# Remodelling a nanobody interface with a carboxypeptidase-like protein

The starting design was a 125-residue nanobody that set all three complementarity-determining regions (CDRs) against the strands and adjoining loops of a carboxypeptidase-like protein from Hoylesella shahii. All structures and binding effects described here were computed rather than measured.

Target sequence: MLLAGLFLVIGTALADDRFSGVVTASDTGEPIVGATVKVVGTTLGTVTDLDGKFFIDAPDGAKLEISYVGMTSKTLKAAKQMNIKLEPNSKVLEEVGVMGYGNFIEYGC

Starting nanobody: QVQLQESGGGLVQAGGSLRLSCAASGRDFRRYIMGWYRQAPGKEREFVATINPVGNTNYADSVKGRFTISRDNAKNTVYLQMNSLKPEDTAVYYCAAMRAYNIDDPGNDEFYKYWGQGTQVTVSS

Residues are numbered sequentially along each chain, not by an antibody scheme. In CDR1, Arg30 and Arg31 formed salt bridges with target Asp51 and Asp49, respectively, while Asp28, Arg31 and Tyr32 gathered around target Phe55. In CDR2, Asn52, Pro53 and Val54 covered a patch that included target Val47 and Asp49. CDR3 lay along target Thr43 to Thr46, with backbone hydrogen bonds from Tyr101 to target Gly45 and from Ile103 to target Thr43. Each candidate was compared with its parent, the best design at that point.

## 1. Ala100Leu

With Ala100Leu in CDR3, the nanobody ended up binding far better in the prediction. Alanine had touched target Leu44 and Ile56; leucine kept both and also reached Gly45 and Asp57. The larger aliphatic side chain probably filled a hydrophobic patch that a methyl group left partly uncovered. This candidate became the parent.

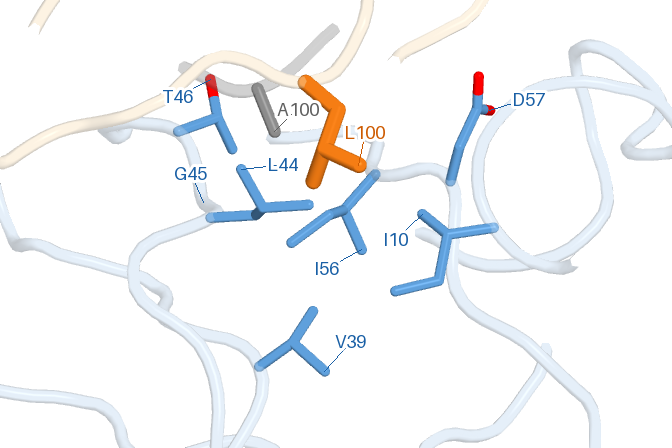
Ala100Leu, with the old side chain in gray, the new in orange, and target residues including Leu44, Gly45, Ile56 and Asp57 in blue. Dashes in these pictures mark polar contacts in a single prediction; the text goes by what most predictions agree on, which may be fewer bonds.

## 2. Val54Leu

Bearing Val54Leu in CDR2, the nanobody was predicted to bind much less strongly. Valine had rested against target Gly34, but the mutant could not be placed reliably on the target. A close approach to glycine may leave little room for a longer side chain. Valine was retained.

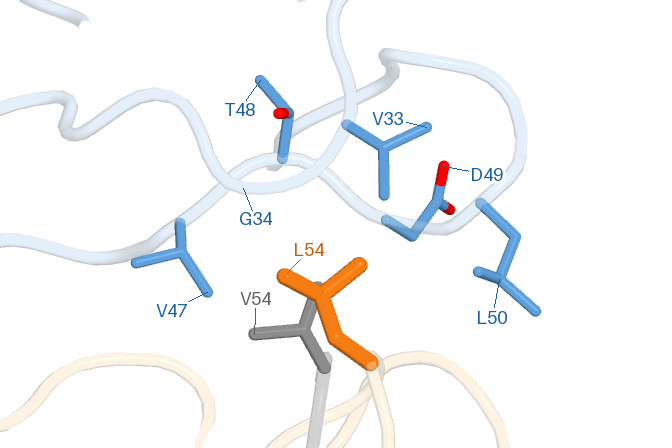
Val54Leu, shown with target Val33, Gly34, Val47 and Asp49.

## 3. Ile103Val

Judged against the parent, Ile103Val in CDR3 conferred greatly diminished predicted binding. Isoleucine had contacted target Lys38 and Gly45 alongside its backbone bond to Thr43, whereas the mutant had no dependable binding mode. Valine can make the same backbone bond, so the missing carbon may have supplied necessary packing. The parent was kept.

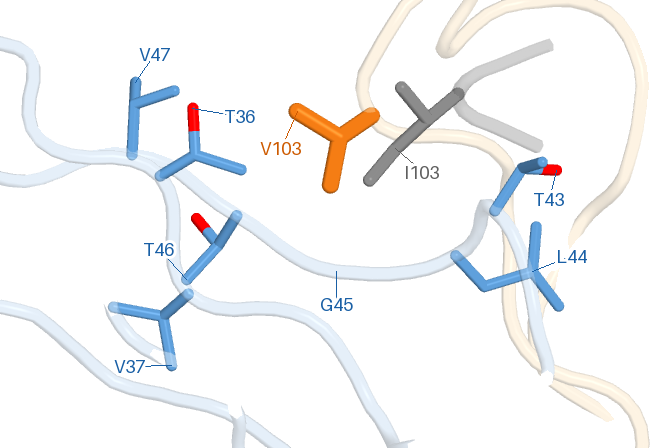
Ile103Val, shown with target Thr36, Thr43 and Gly45.

## 4. Pro53Leu

As for Pro53Leu in CDR2, modelled binding ended up far worse. Proline had lain against target Val47 and Asp49; leucine kept only Val47. The nanobody shifted and, despite gaining contacts elsewhere, lost the Arg30 salt bridge to target Asp51 and the packing of Arg31 against target Asp49. The compact proline ring may have helped seat CDR1, and it was retained.

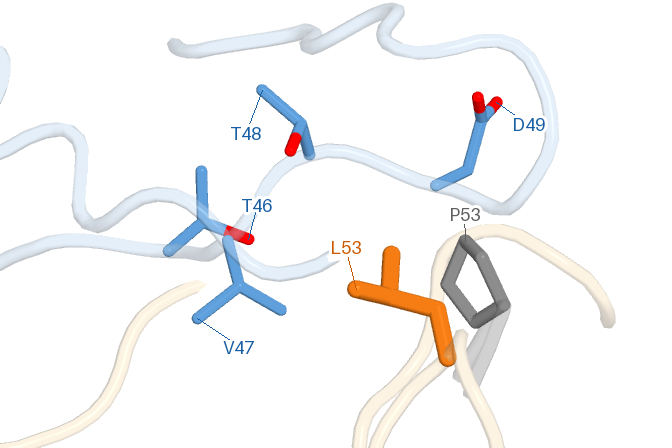
Pro53Leu beside target Thr46 to Asp49.

## 5. Tyr101Phe and Asp104Glu

Carrying Tyr101Phe and Asp104Glu in CDR3, the nanobody was expected to bind much more weakly. Tyr101 had lain along target Gly45 and Thr46, and Asp104 against target Thr43. Although both mutations were conservative, no credible complex emerged. The effects of the lost hydroxyl and the longer acid could not be separated, and neither mutation was kept.

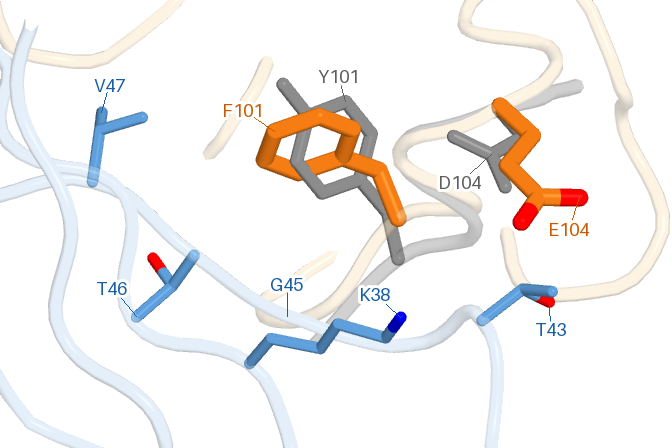
Tyr101Phe and Asp104Glu, with target Thr43, Gly45 and Thr46.

## 6. Arg99Lys

Relative to the parent, Arg99Lys in CDR3 conferred improved computed binding. In that parent, arginine had touched target Asp16 and Phe55 and formed a salt bridge with Asp57. Lysine instead paired with target Asp17 while lying against Phe55, Ile56 and Asp57. Its slimmer tip may have fitted better while preserving a positive charge among acidic neighbours. The mutation was carried forward.

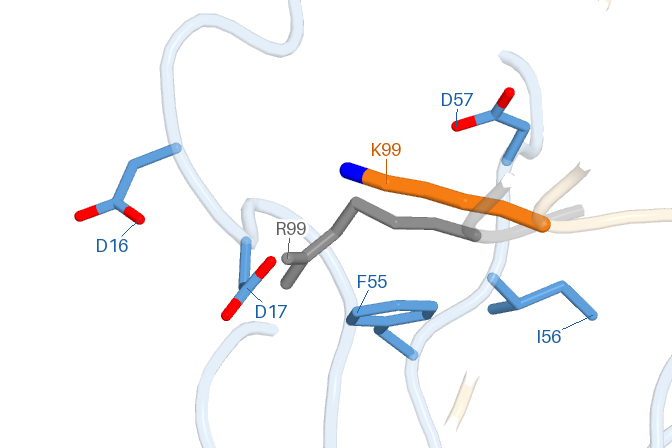
Arg99Lys among target Asp16, Asp17, Phe55, Ile56 and Asp57.

## 7. Tyr112Thr

With Tyr112Thr in CDR3, predicted binding turned out far worse. Tyrosine had only grazed target Phe7, yet the mutant's placement became uncertain. So slight a contact does not explain the result, though the ring might have supported the conformation of CDR3 itself. Tyrosine stayed.

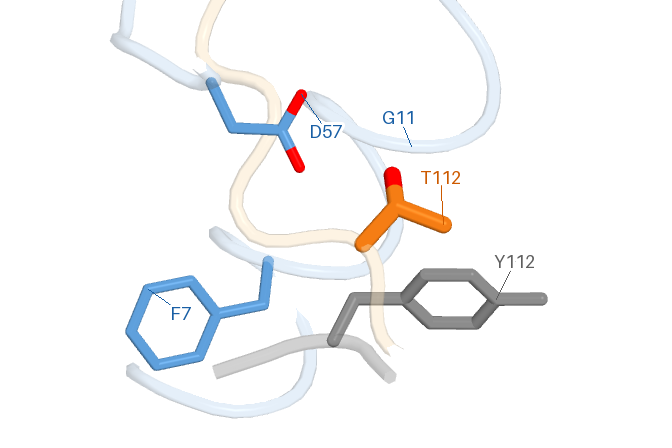
Tyr112Thr laid onto the parent's pose, with target Phe7, Gly11 and Asp57.

## 8. Tyr32Ile and Asn52Met

Bearing Tyr32Ile in CDR1 and Asn52Met in CDR2, the nanobody bound much less strongly in the model. Tyr32 had met target Phe55 and Asn52 target Val47, but no trustworthy arrangement was found for the mutant. Either the loss of aromatic packing or the longer methionine could have been responsible. Both mutations were discarded.

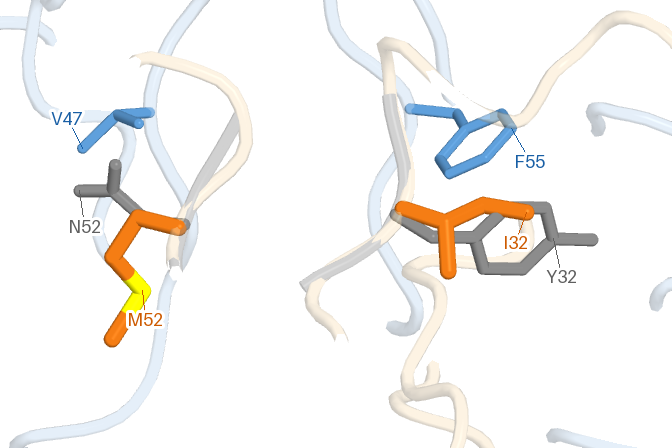
Tyr32Ile and Asn52Met laid onto the parent's pose, with target Val47 and Phe55.

## 9. Asn58Tyr and Ile103Leu

Judged against the parent, Asn58Tyr in CDR2 with Ile103Leu in CDR3 conferred improved predicted binding. Neither residue at binder position 58 touched the target consistently. Leu103 preserved the backbone bond to target Thr43 and the contact with Gly45, and added Thr36, Lys38, Leu44 and Thr46. Branching farther from the backbone may have suited this strand surface, although neither mutation was tested alone. Both entered the parent.

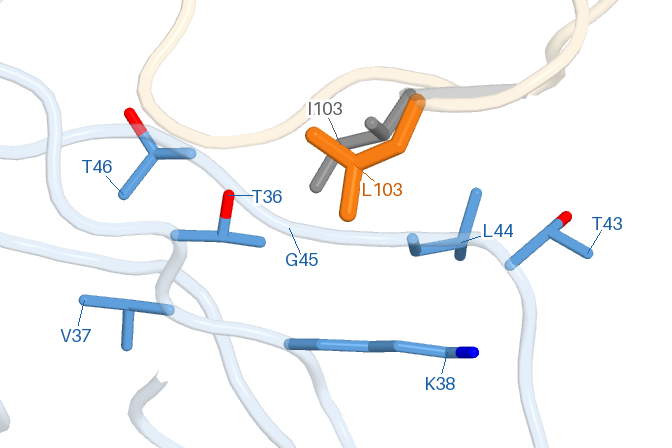
Ile103Leu among target Thr36, Lys38 and Thr43 to Thr46.

## 10. Arg31Asn

As for Arg31Asn in CDR1, computed binding ended up far worse. Arginine had stretched across target Lys53, Phe54 and Phe55 and formed a salt bridge with Asp49. Asparagine managed only a hydrogen bond to target Asp49 and contact with Phe55. Arginine's reach and charge apparently outweighed any repulsion from target Lys53, and it was retained.

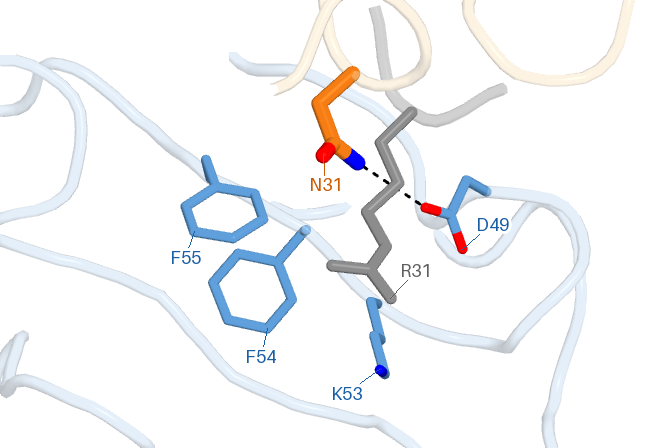
Arg31Asn beside target Asp49, Lys53, Phe54 and Phe55.

## 11. Pro53Ile

Carrying Pro53Ile, the nanobody was predicted to bind far less tightly. Like proline, isoleucine touched target Val47 and Asp49, but the nanobody moved. Asp28 left target Phe55, Arg30 lost its salt bridge, and Arg31 no longer packed against target Asp49. The cost of this CDR2 mutation thus seemed to fall on CDR1. The parent stood.

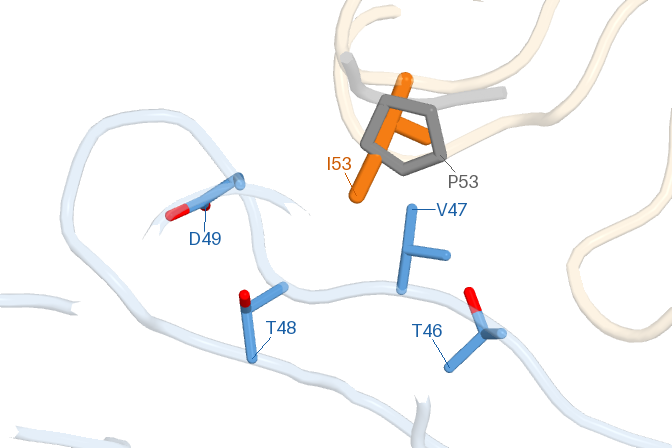
Pro53Ile beside target Thr46 to Asp49.

## 12. Arg31Tyr

Compared with the parent, Arg31Tyr conferred sharply diminished modelled binding. Tyrosine still covered target Lys53, Phe54 and Phe55 but did not engage Asp49, and binder Tyr32 lost contact with target Phe55. Bulk alone appeared unable to replace the salt bridge, and the mutation was dropped.

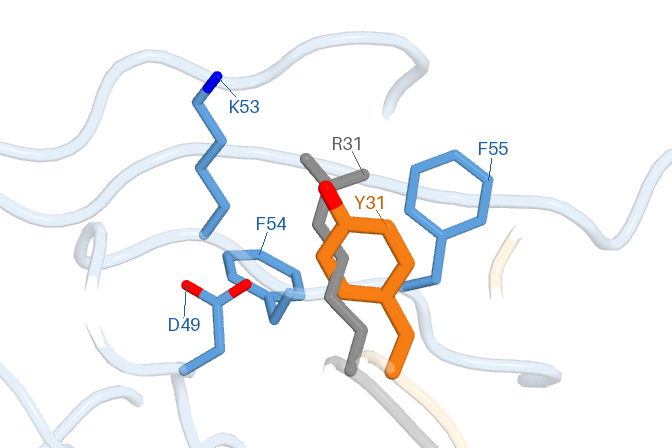
Arg31Tyr beside target Asp49, Lys53, Phe54 and Phe55.

## 13. Pro53Asn

With Pro53Asn, the nanobody ended up with far worse predicted binding. No reliable complex showed whether the contacts with target Val47 and Asp49 survived. A small polar residue had now fared poorly alongside larger hydrophobic ones, suggesting that proline's constraint on the backbone mattered. The parent was unchanged.

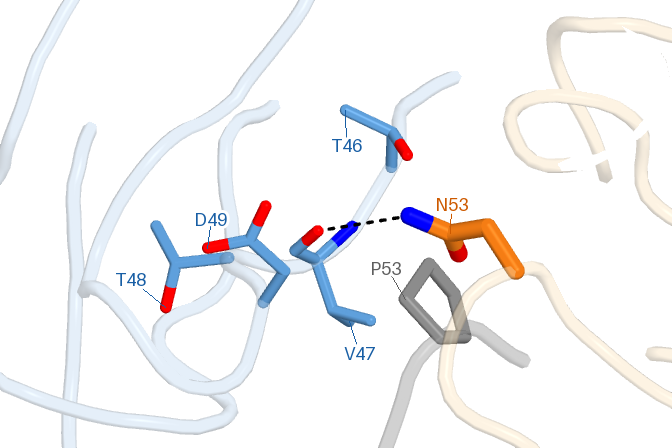
Pro53Asn, shown with target Thr46 to Asp49.

## 14. Asp28Gln and Arg31Asn

Bearing Asp28Gln and Arg31Asn in CDR1, the nanobody was computed to bind much less strongly. Gln28 touched target Phe55 as aspartate had. Asn31 again exchanged the salt bridge with target Asp49 for a hydrogen bond and gave up target Lys53 and Phe54. Arg31Asn alone had already caused a large predicted loss, which glutamine did not rescue. Neither was kept.

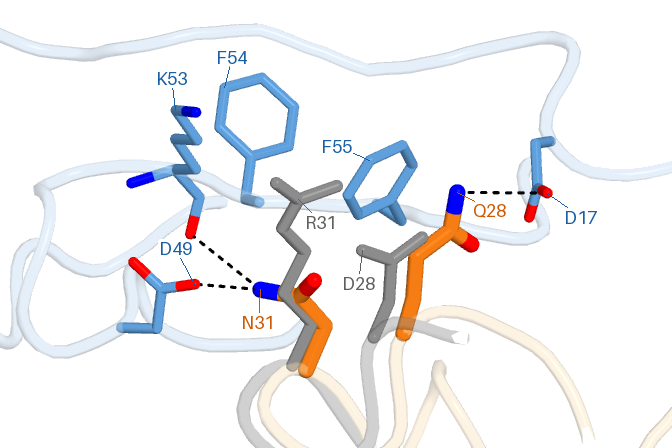
Asp28Gln and Arg31Asn, with target Asp17, Asp49, Lys53 and Phe55.

## 15. Leu100Lys

Judged against the parent, Leu100Lys in CDR3 conferred diminished predicted binding. Lysine preserved the contacts with target Leu44, Gly45, Ile56 and Asp57 and added a hydrogen bond to the Asp57 backbone, while binder Asn102 lost target Leu44. Its methylene chain probably imitated leucine in part, but bringing a charge onto this hydrophobic patch may have cost more than the bond returned. Leucine remained.

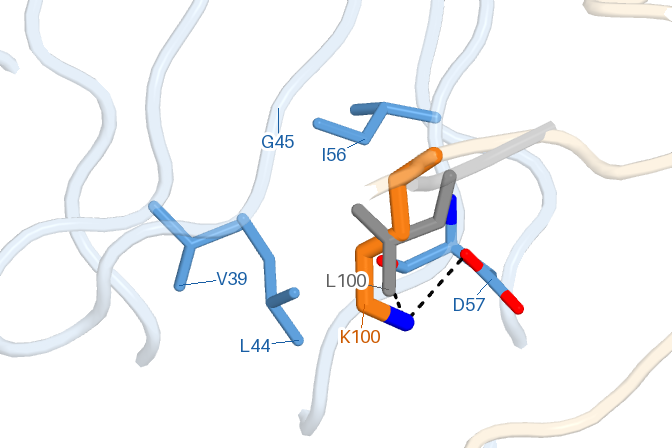
Leu100Lys among target Leu44, Gly45, Ile56 and Asp57.

## 16. Tyr32Trp and Pro53Leu

As for Tyr32Trp combined with Pro53Leu, modelled binding ended up far worse. Tyrosine had met target Phe55, whereas tryptophan found no lasting partner. Leu53 touched target Val47 and Asp49, but Asp28, Arg30 and Arg31 in CDR1 lost the same contacts as with Pro53Leu alone. That mutation may have sufficed to explain the result, leaving tryptophan's share unclear. Both were set aside.

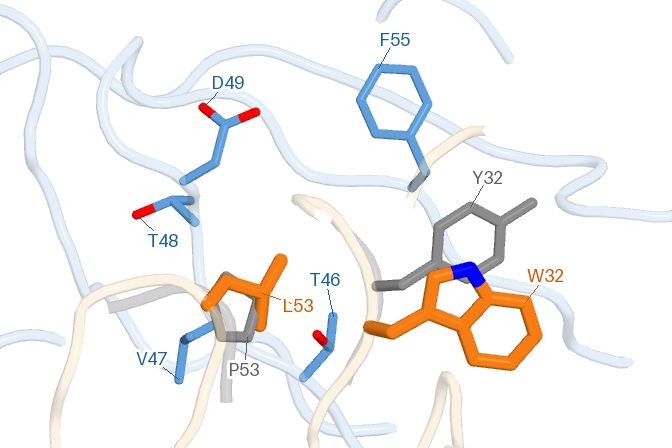
Tyr32Trp and Pro53Leu, with target Val47, Asp49 and Phe55.

## 17. Pro53Asn and Leu103Thr

Carrying Pro53Asn and Leu103Thr, the nanobody was expected to bind far more weakly. Pro53 had covered target Val47 and Asp49, and Leu103 the surface around target Thr36 and Gly45; the mutant could not be positioned with confidence. Short, polar threonine may have packed poorly, but Pro53Asn was already damaging alone. The parent was retained.

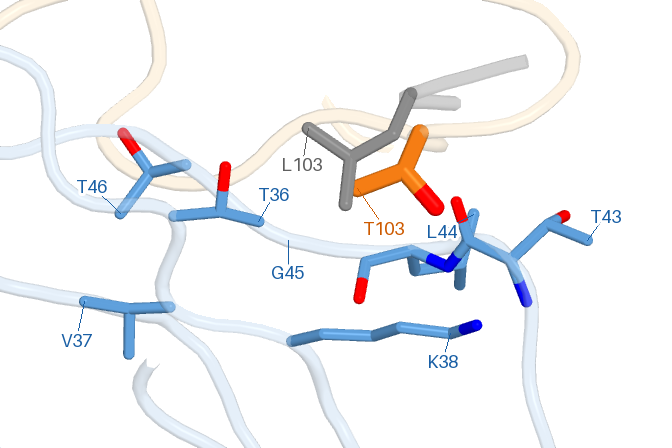
Leu103Thr laid onto the parent's pose, with target Thr36, Lys38 and Thr43 to Thr46.

## 18. Lys99His

Relative to the parent, Lys99His in CDR3 conferred greatly diminished computed binding. Lysine had lain along target Phe55, Ile56 and Asp57, whereas histidine touched Asp17 and Phe55. Binder Tyr32, Leu100 and Leu103 also lost contacts. A shorter, mostly neutral ring probably suited this acidic region less than lysine or arginine did. Lysine was kept.

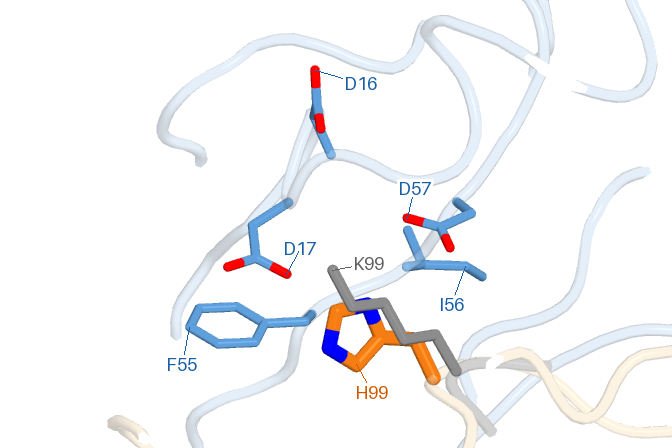
Lys99His among target Asp17, Phe55, Ile56 and Asp57.

## The final design and the target's preferences

The best design was candidate 9, which combined Asn58Tyr, Arg99Lys, Ala100Leu and Ile103Leu. It was predicted to bind far better than the starting nanobody, and its interface was modelled with confidence.

Final nanobody: QVQLQESGGGLVQAGGSLRLSCAASGRDFRRYIMGWYRQAPGKEREFVATINPVGNTYYADSVKGRFTISRDNAKNTVYLQMNSLKPEDTAVYYCAAMKLYNLDDPGNDEFYKYWGQGTQVTVSS

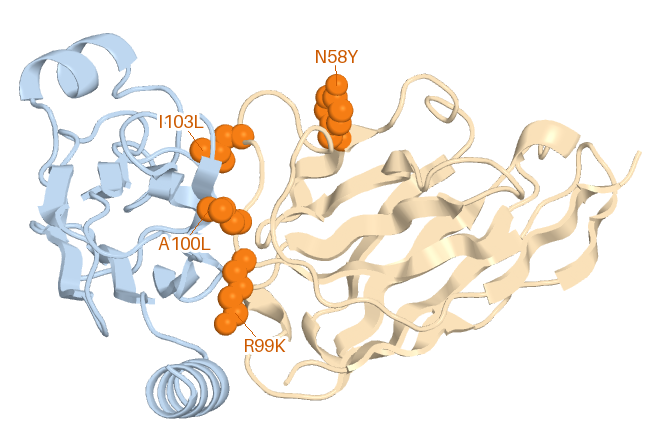
The final complex, with the target in pale blue, the nanobody in pale orange and the side chains that differ from the start as orange spheres.

In CDR3, the predictions favoured backbone hydrogen bonds to target Thr43 and Gly45, flanked by aliphatic side chains large enough to cover the strands. Leucine was preferred at binder position 100, against target Leu44 and Ile56. Leucine also suited position 103, although its benefit was not separated from that of Tyr58. Position 99 favoured a flexible cation, lysine over arginine, near target Asp17 and Asp57.

In the other loops, the predictions favoured keeping Arg31, which both paired with target Asp49 and reached Phe55, and Pro53, for which every replacement tried was costly. They argued against neutral residues at binder position 31, lengthening Val54, histidine at 99, a positive charge at 100 and shorter side chains at 103. They also advised caution at binder Tyr112, where a residue that scarcely met the target could not be exchanged for threonine without a large predicted loss.